Notebook: a nanobody against a DUF4440 domain-containing protein

The target was a DUF4440 domain-containing protein from Aurantiacibacter, possibly one domain of a longer chain. The binder was a nanobody, a single antibody domain that reaches its target mainly through three loops, CDR1 to CDR3. All structures and all binding outcomes below were computed by a prediction model, not measured at the bench, so whether any of these designs truly binds is unknown. Residues are numbered sequentially along each chain shown.

Target sequence: MFWSKKTPKNTVKRFIDALNKRDFARVEELLADDFRLIDNTGRSLQGRDQCLELLVRLAELIPDYELTATSIVQRGEDILISGSSQTTDRLMGSASQWRARASKEKMLEWQSYARGSGASLIAQVAKSLQ

Starting nanobody: QVQLVESGGGSVQAGGSLRLSCAASGVTDSIQSMGWFRQAPGKQREFVAAISSRNGNTYYADSVKGRFTITRDNAKNTMYLQMDSLKPEDTAVYYCNALVLRPSGEFYLYWGQGTQVTVSS

Predicted starting complex, target first:
């Protein structure tokens, strides 16, 4: 097993790793009760169970999605992530950015920033749950 | 834009087989992945299987692993779901979907109209 300290930045790293591995038991364990997702359009969803359901469905809709972090820096309470998010052969080399808030044990907030405009990720995924 | 048409649904007895097809038309060269979901009355849609259009990797819900096989014929822009060893619990409307990703990072989900699968004991 790899070494990790309990720090906010390492909580974010564990969250990304769990998402990429589709380990949703571990994702659930990492989410705070009032965890908040904010999507590419600024729409938000709050609550661990609702956010977990959305994250599971997102992984099902984009089955080979992978998030690669190339930079993780903490600025005050915010943790800023740069890297790429892609399926096997999409968005390669594109800048992608995220902002997180985390304790040393739990994810509190996750925000995605998309290049360009598009339909709300939360809205599209939520529609597929009904 | 992409249009999806499902076919191959029907009624079978438990232990039987069916093969579903999902034909894609329109701007199909932008499809990143295709998949199958199903919905029984009074339940949320649940994931069944998916396949990447680019590299052919496949993904299955635990409830169907070993019984269902997803494939894609890129020349025909058609995805197939071979369903073997069917159980009454597999009874549902089956929907195909396609994920389209643009270079800008935008994505769009397209859904078919659904095809009924009924498995009687």
């Amino acid at each position: 097993m790899f070494w990790s300290k309990k720090t906010p930045k390492n909580t974010v790293k564990r969250f990304i790793d769990a998402l990429n591995k589709r380990d949703f038991a571990r994702v659930e364990e990492l989410l705070a009760d009032d965890f908040r997702l904010i999507d590419n359009t600024g729409r938000s969803l709050q609550g661990r169970d609702q956010c977990l359901e959305l994250l599971v469905r997102l992984a099902e809709l984009i089955p080979d999605y992978e998030l690669t972090a190339t930079s993780i820096v903490q600025r005050g309470e915010d943790i800023l992530i740069s890297g790429s998010s892609q399926t096997t052969d999409r968005l390669m080399g594109s800048a992608s950015q995220w902002r997180a808030r985390a304790s040393k044990e739990k994810m509190l907030e996750w925000q995605s920033y998309a290049r360009g405009s598009g339909a709300s990720l939360i809205a599209q995924v939520a529609k597929s749950l009904q | 834009q992409v249009q999806l048409v499902e076919s191959g649904g029907g009624s079978v007895q438990a232990g039987g087989s069916l093969r579903l097809s999902c034909a894609a038309s329109g701007v199909t060269d932008s499809i990143q992945s295709m998949g199958w979901f199903r919905q029984a009355p009074g339940k949320q849609r649940e994931f069944v299987a998916a396949i990447s259009s680019r590299n052919g990797n496949t993904y299955y819900a635990d409830s169907v692993k070993g019984r269902f096989t997803i494939t894609r014929d890129n020349a025909k822009n058609t995805m197939y779901l071979q369903m073997d060893s069917l159980k009454p619990e597999d009874t549902a409307v089956y929907y195909c979907n396609a994920l389209v990703l643009r270079p800008s990072g935008e994505f769009y989900l397209y859904w078919g109209q659904g095809t009924q699968v009924t498995v009687s004991s």

In the starting model, the CDRs met target loops around Pro63, Thr87 and Asp89. Binder Gln32 contacted Thr87 and hydrogen-bonded to Asp89, while Tyr59 and Ala50 lay against Pro63. In CDR3, Leu99 met Ile62, Phe107 met Leu121, and Leu109 sat between Leu61 and Gln124. Framework residues joined in: Phe37 and Trp111 touched Leu61, and Gln44 hydrogen-bonded to Glu53. This design was the first parent; each variant was compared with the parent of the moment.

1. The variant L101Q/G105D/F107D was predicted to bind much more weakly, and the parent was kept. Leu101 had touched target Thr87, Phe107 had lain against Leu121, and Gly105 had no steady contact. The model could not place the variant reliably, so its new contacts are unknown. A likely contributor is F107D, which put a negative charge where an aromatic ring had met a leucine.

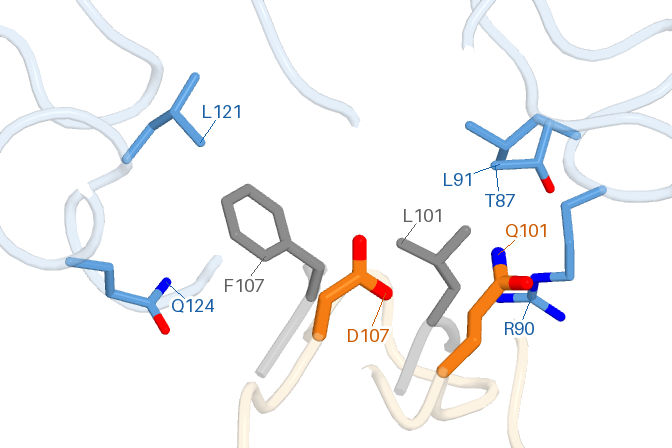
Close-up of F107D and L101Q laid onto the earlier design's pose, with old side chains gray, new ones orange and target residues Thr87, Arg90, Leu91, Leu121 and Gln124 blue. These views use one predicted model apiece and draw its polar contacts as dashes; the description keeps to bonds found in a majority of the models.

2. Q32L/L109S was expected to hurt badly, so the parent did not change. Gln32 had hydrogen-bonded to target Asp89, and Leu109 had filled a space by Leu61 and Gln124. No dependable placement emerged for the variant. Serine is small and polar, and probably a poor substitute for leucine beside Leu61.

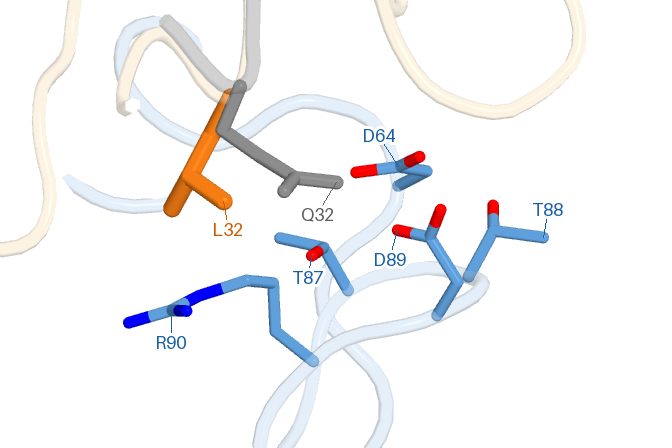
Close-up of Q32L laid onto the earlier design's pose, with target residues Asp64, Thr87, Thr88, Asp89 and Arg90.

3. With Y59R/L99I/L109D, a large predicted loss followed, and the parent stayed. The three original side chains had touched target Pro63, Ile62 and Leu61 respectively. Again the model was unsure where the binder sat. The charge of Asp109 beside Leu61 is a plausible cause, though the three mutations were not separated.

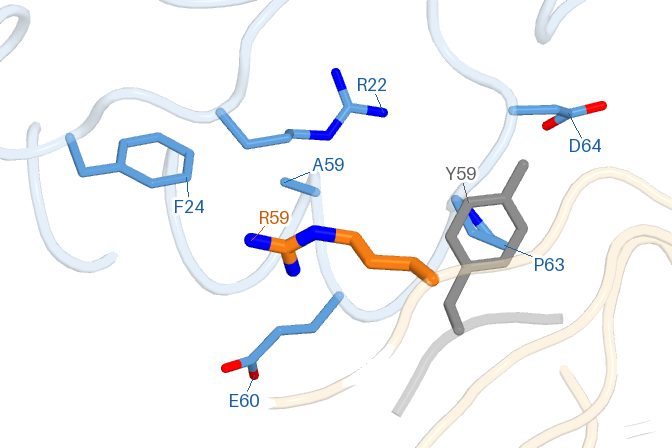
Close-up of Y59R, with target residues Arg22, Phe24, Ala59, Glu60, Pro63 and Asp64.

4. S52D/Y59G/F107L was predicted to be severely damaging, leaving the parent in place. Ser52 had hydrogen-bonded to target Asp64, Tyr59 had covered Pro63, and Phe107 had met Leu121. The variant's position was too uncertain to read. S52D may have set two negative charges against each other at Asp64; the share of each mutation is unknown.

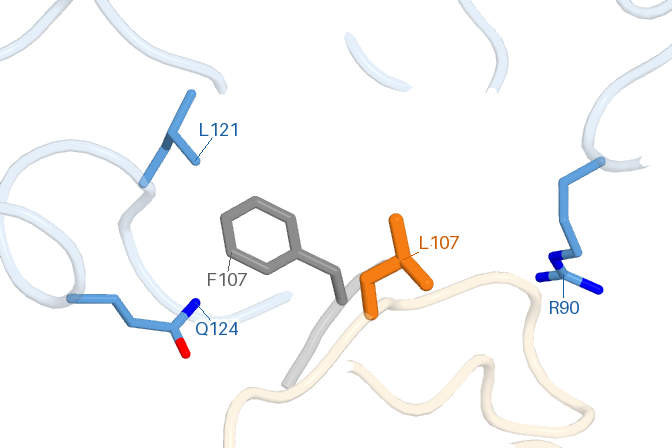
Close-up of F107L laid onto the earlier design's pose, with target residues Arg90, Leu121 and Gln124.

5. L99Y/S104D was predicted to bind far more weakly, and the parent was retained. Leu99 had rested on target Ile62, and Ser104 had only grazed Arg115 and Gly116. Without a trustworthy pose, the contacts do not explain the result: tyrosine could still cover Ile62, and an aspartate near an arginine is not an obvious clash of charge.

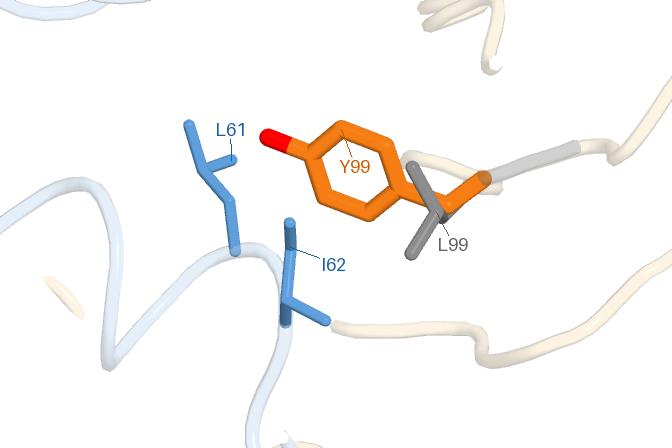
Close-up of L99Y laid onto the earlier design's pose, with target residues Leu61 and Ile62.

6. For A50Y/Y59Q/S104D the model gave another large predicted loss, and the parent held. Ala50 and Tyr59 had both lain against target Pro63, with Ser104 at the edge of Arg115 and Gly116. The new arrangement was unresolved. Tyrosine is much bulkier than alanine, so crowding near Pro63 is one possible reason.

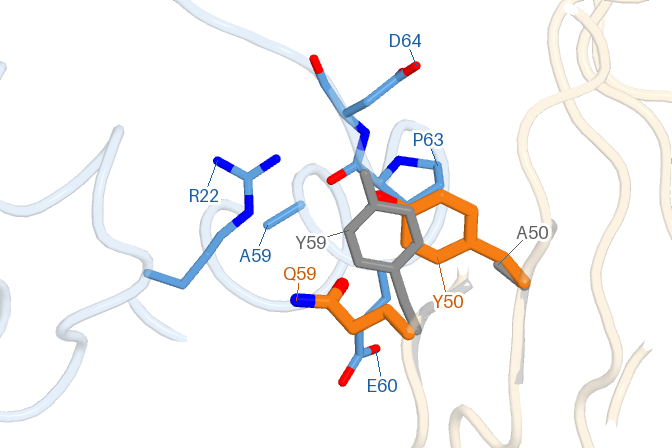
Close-up of A50Y and Y59Q laid onto the earlier design's pose, with target residues Arg22, Ala59, Glu60, Pro63 and Asp64.

7. R54P/Y59R/S104H was predicted to be tolerated, with no real change in binding, and the parent was not replaced. Pro54 touched target Thr88 instead of Asp89. Arg59 still met Pro63 but came close to the like-charged Arg22. His104 made no steady contact. Phe107 lost Leu121 while Tyr108 gained Ala119, a trade that may have left the balance level.

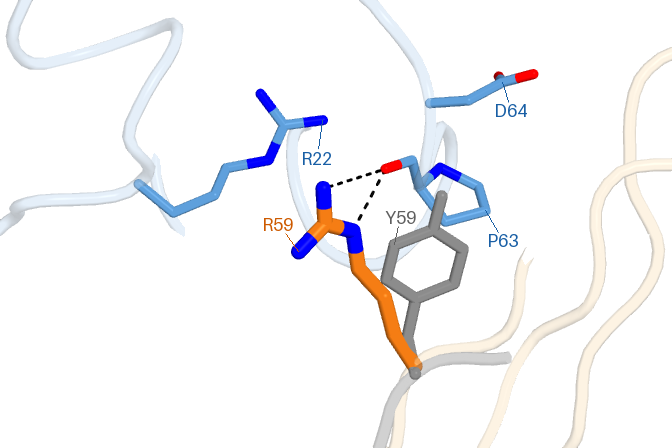
Close-up of Y59R, with target residues Arg22, Pro63 and Asp64.

8. Q32K/R102L was expected to hurt strongly, so the parent remained. Gln32 had contacted target Thr87 and hydrogen-bonded to Asp89; Arg102 had touched nothing steadily. The variant could not be placed with confidence. Charge offers no simple explanation, since a lysine near Asp89 should be compatible with it.

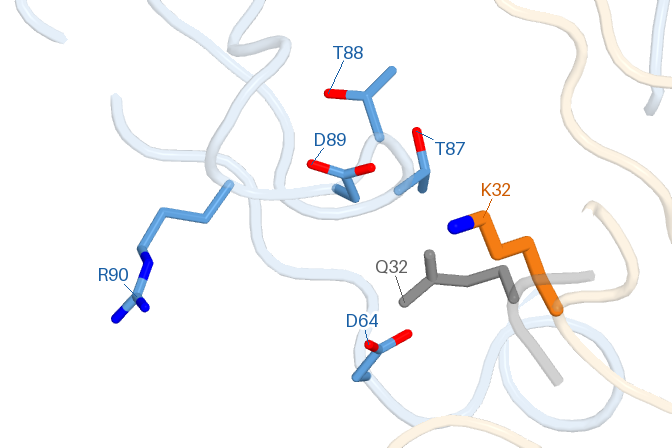
Close-up of Q32K, with target residues Asp64, Thr87, Thr88, Asp89 and Arg90.

9. R54H/L101G/Y108F was predicted to be neutral, and the parent stayed. His54 kept the contact with target Asp89, whereas Gly101 lost both the touch on Thr87 and a backbone hydrogen bond to Arg90. Phe108 now met Gly118 and Ala119, and Leu109 also reached Val125. These added nonpolar contacts may have offset what was lost at position 101.

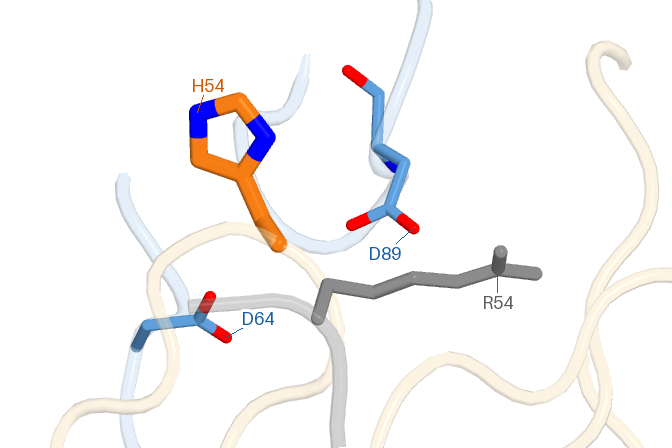
Close-up of R54H, with target residues Asp64 and Asp89.

10. R102D/F107Y made no appreciable predicted difference, and the parent was kept. Position 102 had no steady target contact before or after. Tyr107 preserved both the contact with target Leu121 and the backbone hydrogen bond to Gln124, probably because it keeps the aromatic ring. Elsewhere, Arg54 formed a salt bridge with Asp64, and Tyr108 met Ala119.

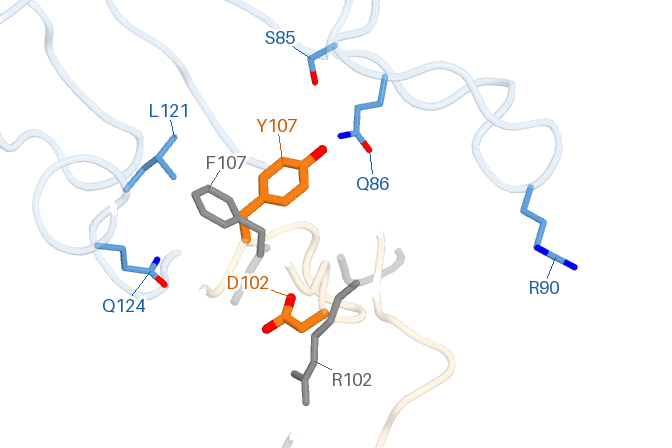
Close-up of F107Y and R102D, with target residues Ser85, Gln86, Arg90, Leu121 and Gln124.

11. L99F/S104G was predicted to be advantageous and became the new parent. Phe99 still lay against target Ile62, perhaps covering it more fully with its larger nonpolar ring. Gly104 stayed at the margin of Arg115 and Gly116. Ser52 gained contact with Asp64, and Tyr108 with Ala119. The two mutations came together, so the gain cannot be assigned to either.

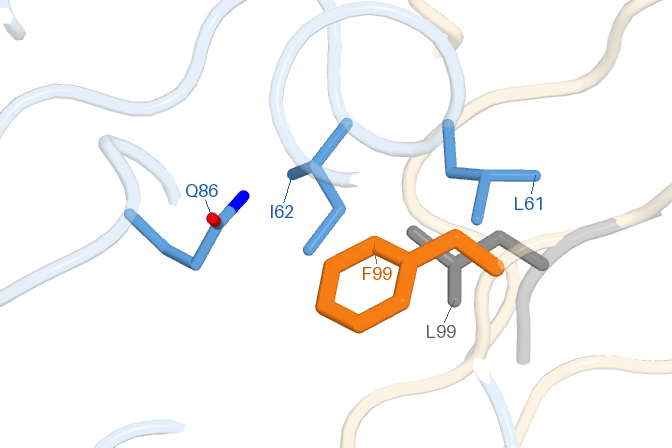
Close-up of L99F, with target residues Leu61, Ile62 and Gln86.

12. L101Y/L109T, built on that parent, was predicted to bind much more weakly and was not carried forward. Tyr101 moved from a faint touch on target Leu91 to a contact with Arg90. Thr109 kept its backbone hydrogen bond to Gln124, but lost the side-chain contacts with Leu61, Gln124 and Val125, plausibly because threonine is smaller. Gln44 also lost its hold on Leu129.

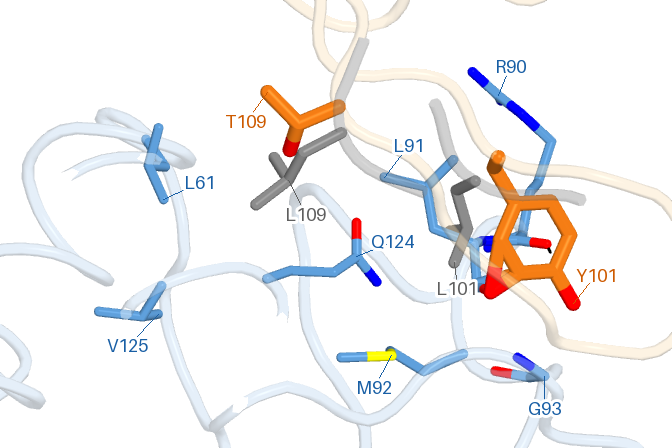
Close-up of L101Y and L109T, with target residues Leu61, Arg90, Leu91, Met92, Gly93, Gln124 and Val125.

13. L101F/L109R brought a large predicted loss, and the parent was unchanged. Leu101 had made little contact, while Leu109 had touched target Leu61, Gln124 and Val125. No firm pose was available for the variant. A charged arginine is probably ill suited to the nonpolar surroundings of position 109, though L101F was not tested apart from it.

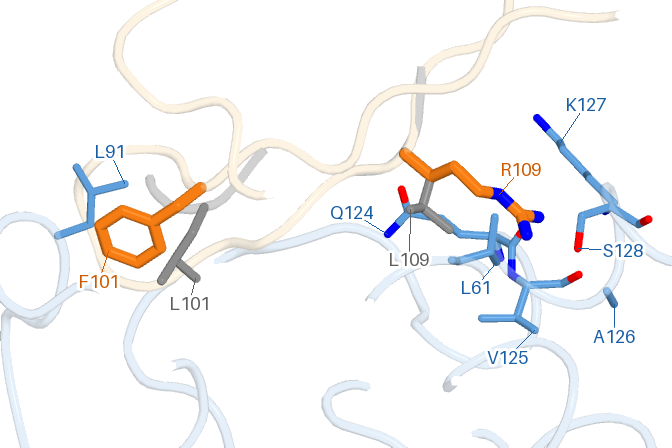
Close-up of L109R and L101F laid onto the earlier design's pose, with target residues Leu61, Leu91, Gln124, Val125, Ala126, Lys127 and Ser128.

14. R54K/Y59E was predicted to be strongly damaging, so the parent stood. Lys54 gave up the salt bridge with target Asp64 and hydrogen-bonded to the backbone of Gln86. Glu59 exchanged Pro63 for a salt bridge with Arg22. The whole binder shifted, and Gln44 and Arg45 lost framework contacts with Leu129 and Arg57. That wider loss may outweigh the new bridge.

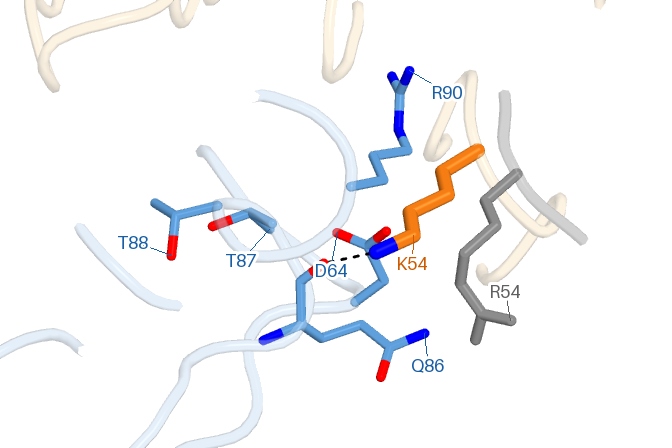
Close-up of R54K, with target residues Asp64, Gln86, Thr87, Thr88 and Arg90.

15. D29Q/E106K was expected to hurt severely, and the parent was retained. Asp29 had no steady contact, but Glu106 had hydrogen-bonded to target Ser117 and touched Gly118. The model lost confidence in the variant's placement. Lysine reverses the charge at position 106 and may not preserve those interactions.

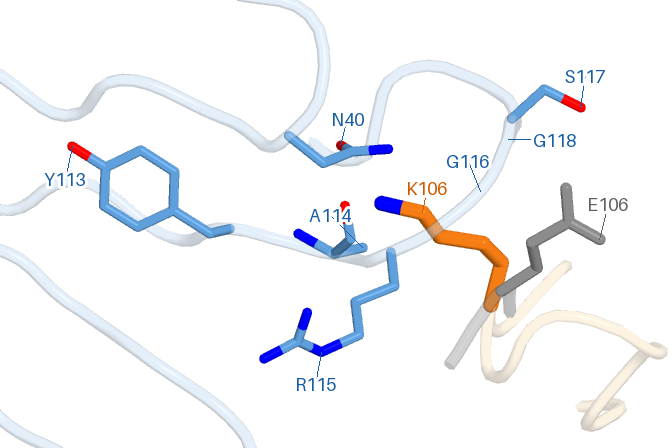
Close-up of E106K laid onto the earlier design's pose, with target residues Asn40, Tyr113, Ala114, Arg115, Gly116, Ser117 and Gly118.

16. F107L/Y108H/L109F was predicted to bind more tightly and was taken as the new parent. Leu107 touched target Thr87 and Leu121, and Phe109 reached Leu61, Ile62, Leu121 and Gln124; both kept backbone hydrogen bonds to Gln124. His108 gave up Ala119. The larger aromatic side chain at 109 probably suits this nonpolar patch, but the three mutations share the credit.

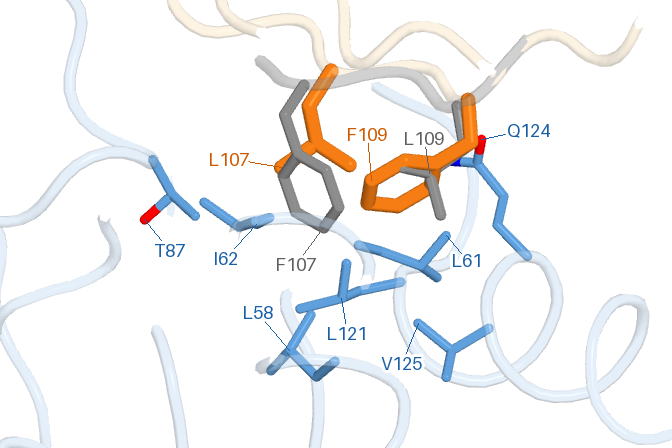
Close-up of L109F and F107L, with target residues Leu58, Leu61, Ile62, Thr87, Leu121, Gln124 and Val125.

17. S30R/G105D gave a further predicted gain and became the parent. Arg30, at a position previously without steady contact, formed a salt bridge with target Asp89. Asp105 formed one with Arg115, along with hydrogen bonds to the backbone of Asp89 and Arg115. Pairing opposite charges at both places likely helped, though the contributions were not separated. Gly104 also gained backbone hydrogen bonds to Arg115 and Gly116.

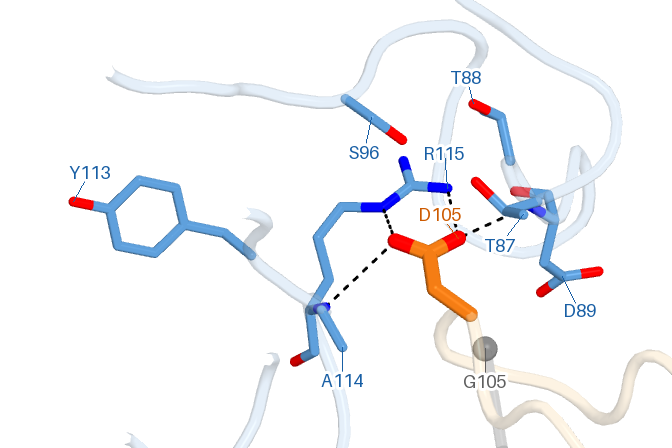
Close-up of G105D, with target residues Thr87, Thr88, Asp89, Ser96, Tyr113, Ala114 and Arg115.

18. S33K/E106D was predicted to be highly damaging, and the parent was kept. Lys33 gained a salt bridge with target Asp64 and hydrogen bonds to Thr87 and Thr88, yet the binder shifted. Arg30 lost Asp89, Ala50 lost Pro63, and Ser52 lost its hydrogen bond to Asp64. Asp106, shorter than glutamate, only skimmed Gly118 and Ala119. The local gains apparently did not repay the losses.

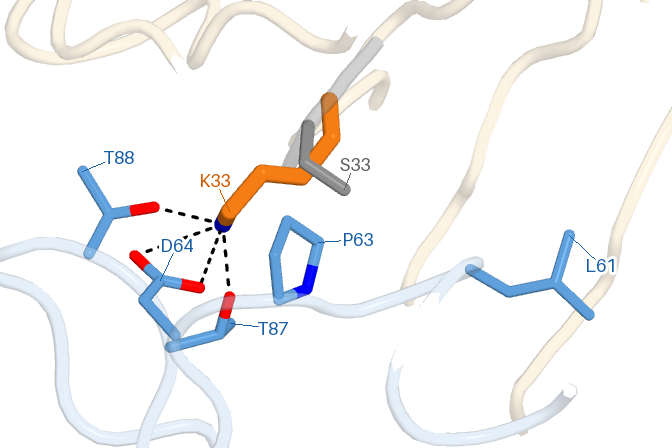
Close-up of S33K, with target residues Leu61, Pro63, Asp64, Thr87 and Thr88.

The overall best design was therefore S30R/G105D on its parent, predicted to bind far more tightly than the start. It carried S30R/L99F/S104G/G105D/F107L/Y108H/L109F.

Best design: QVQLVESGGGSVQAGGSLRLSCAASGVTDRIQSMGWFRQAPGKQREFVAAISSRNGNTYYADSVKGRFTITRDNAKNTMYLQMDSLKPEDTAVYYCNAFVLRPGDELHFYWGQGTQVTVSS

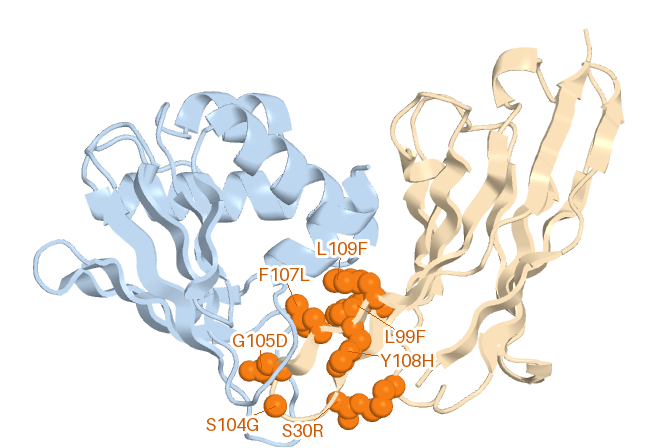
The whole final complex, with the target pale blue, the binder pale orange and the side chains that differ from the start shown as orange spheres.

For this target, the predictions favor a nonpolar CDR3 core flanked by well-placed charges. Position 109 faces Leu61, Ile62, Leu121 and Gln124 and seems to want a large nonpolar side chain: phenylalanine appeared in a gain, while serine, threonine, aspartate and arginine all appeared in large losses. Position 107 accepted tyrosine, and leucine featured in both a gain and a loss, so its neighbors matter; aspartate is best avoided. Phenylalanine at 99 suits Ile62, with glycine beside it at 104.

At the rim, Arg30 and Asp105 pair with target Asp89 and Arg115. Asp105 also appeared in an early loss alongside F107D, so its value may depend on context. Glu106 is worth keeping, as is Gln32, although each was changed only in company. Small residues at 33, 50 and 52 appear safest near Pro63 and Asp64. Position 54 tolerated proline and histidine, and 59 tolerated arginine once, so these look more forgiving, though not freely so. Above all, a new contact is expected to help only if the binder keeps its overall seat.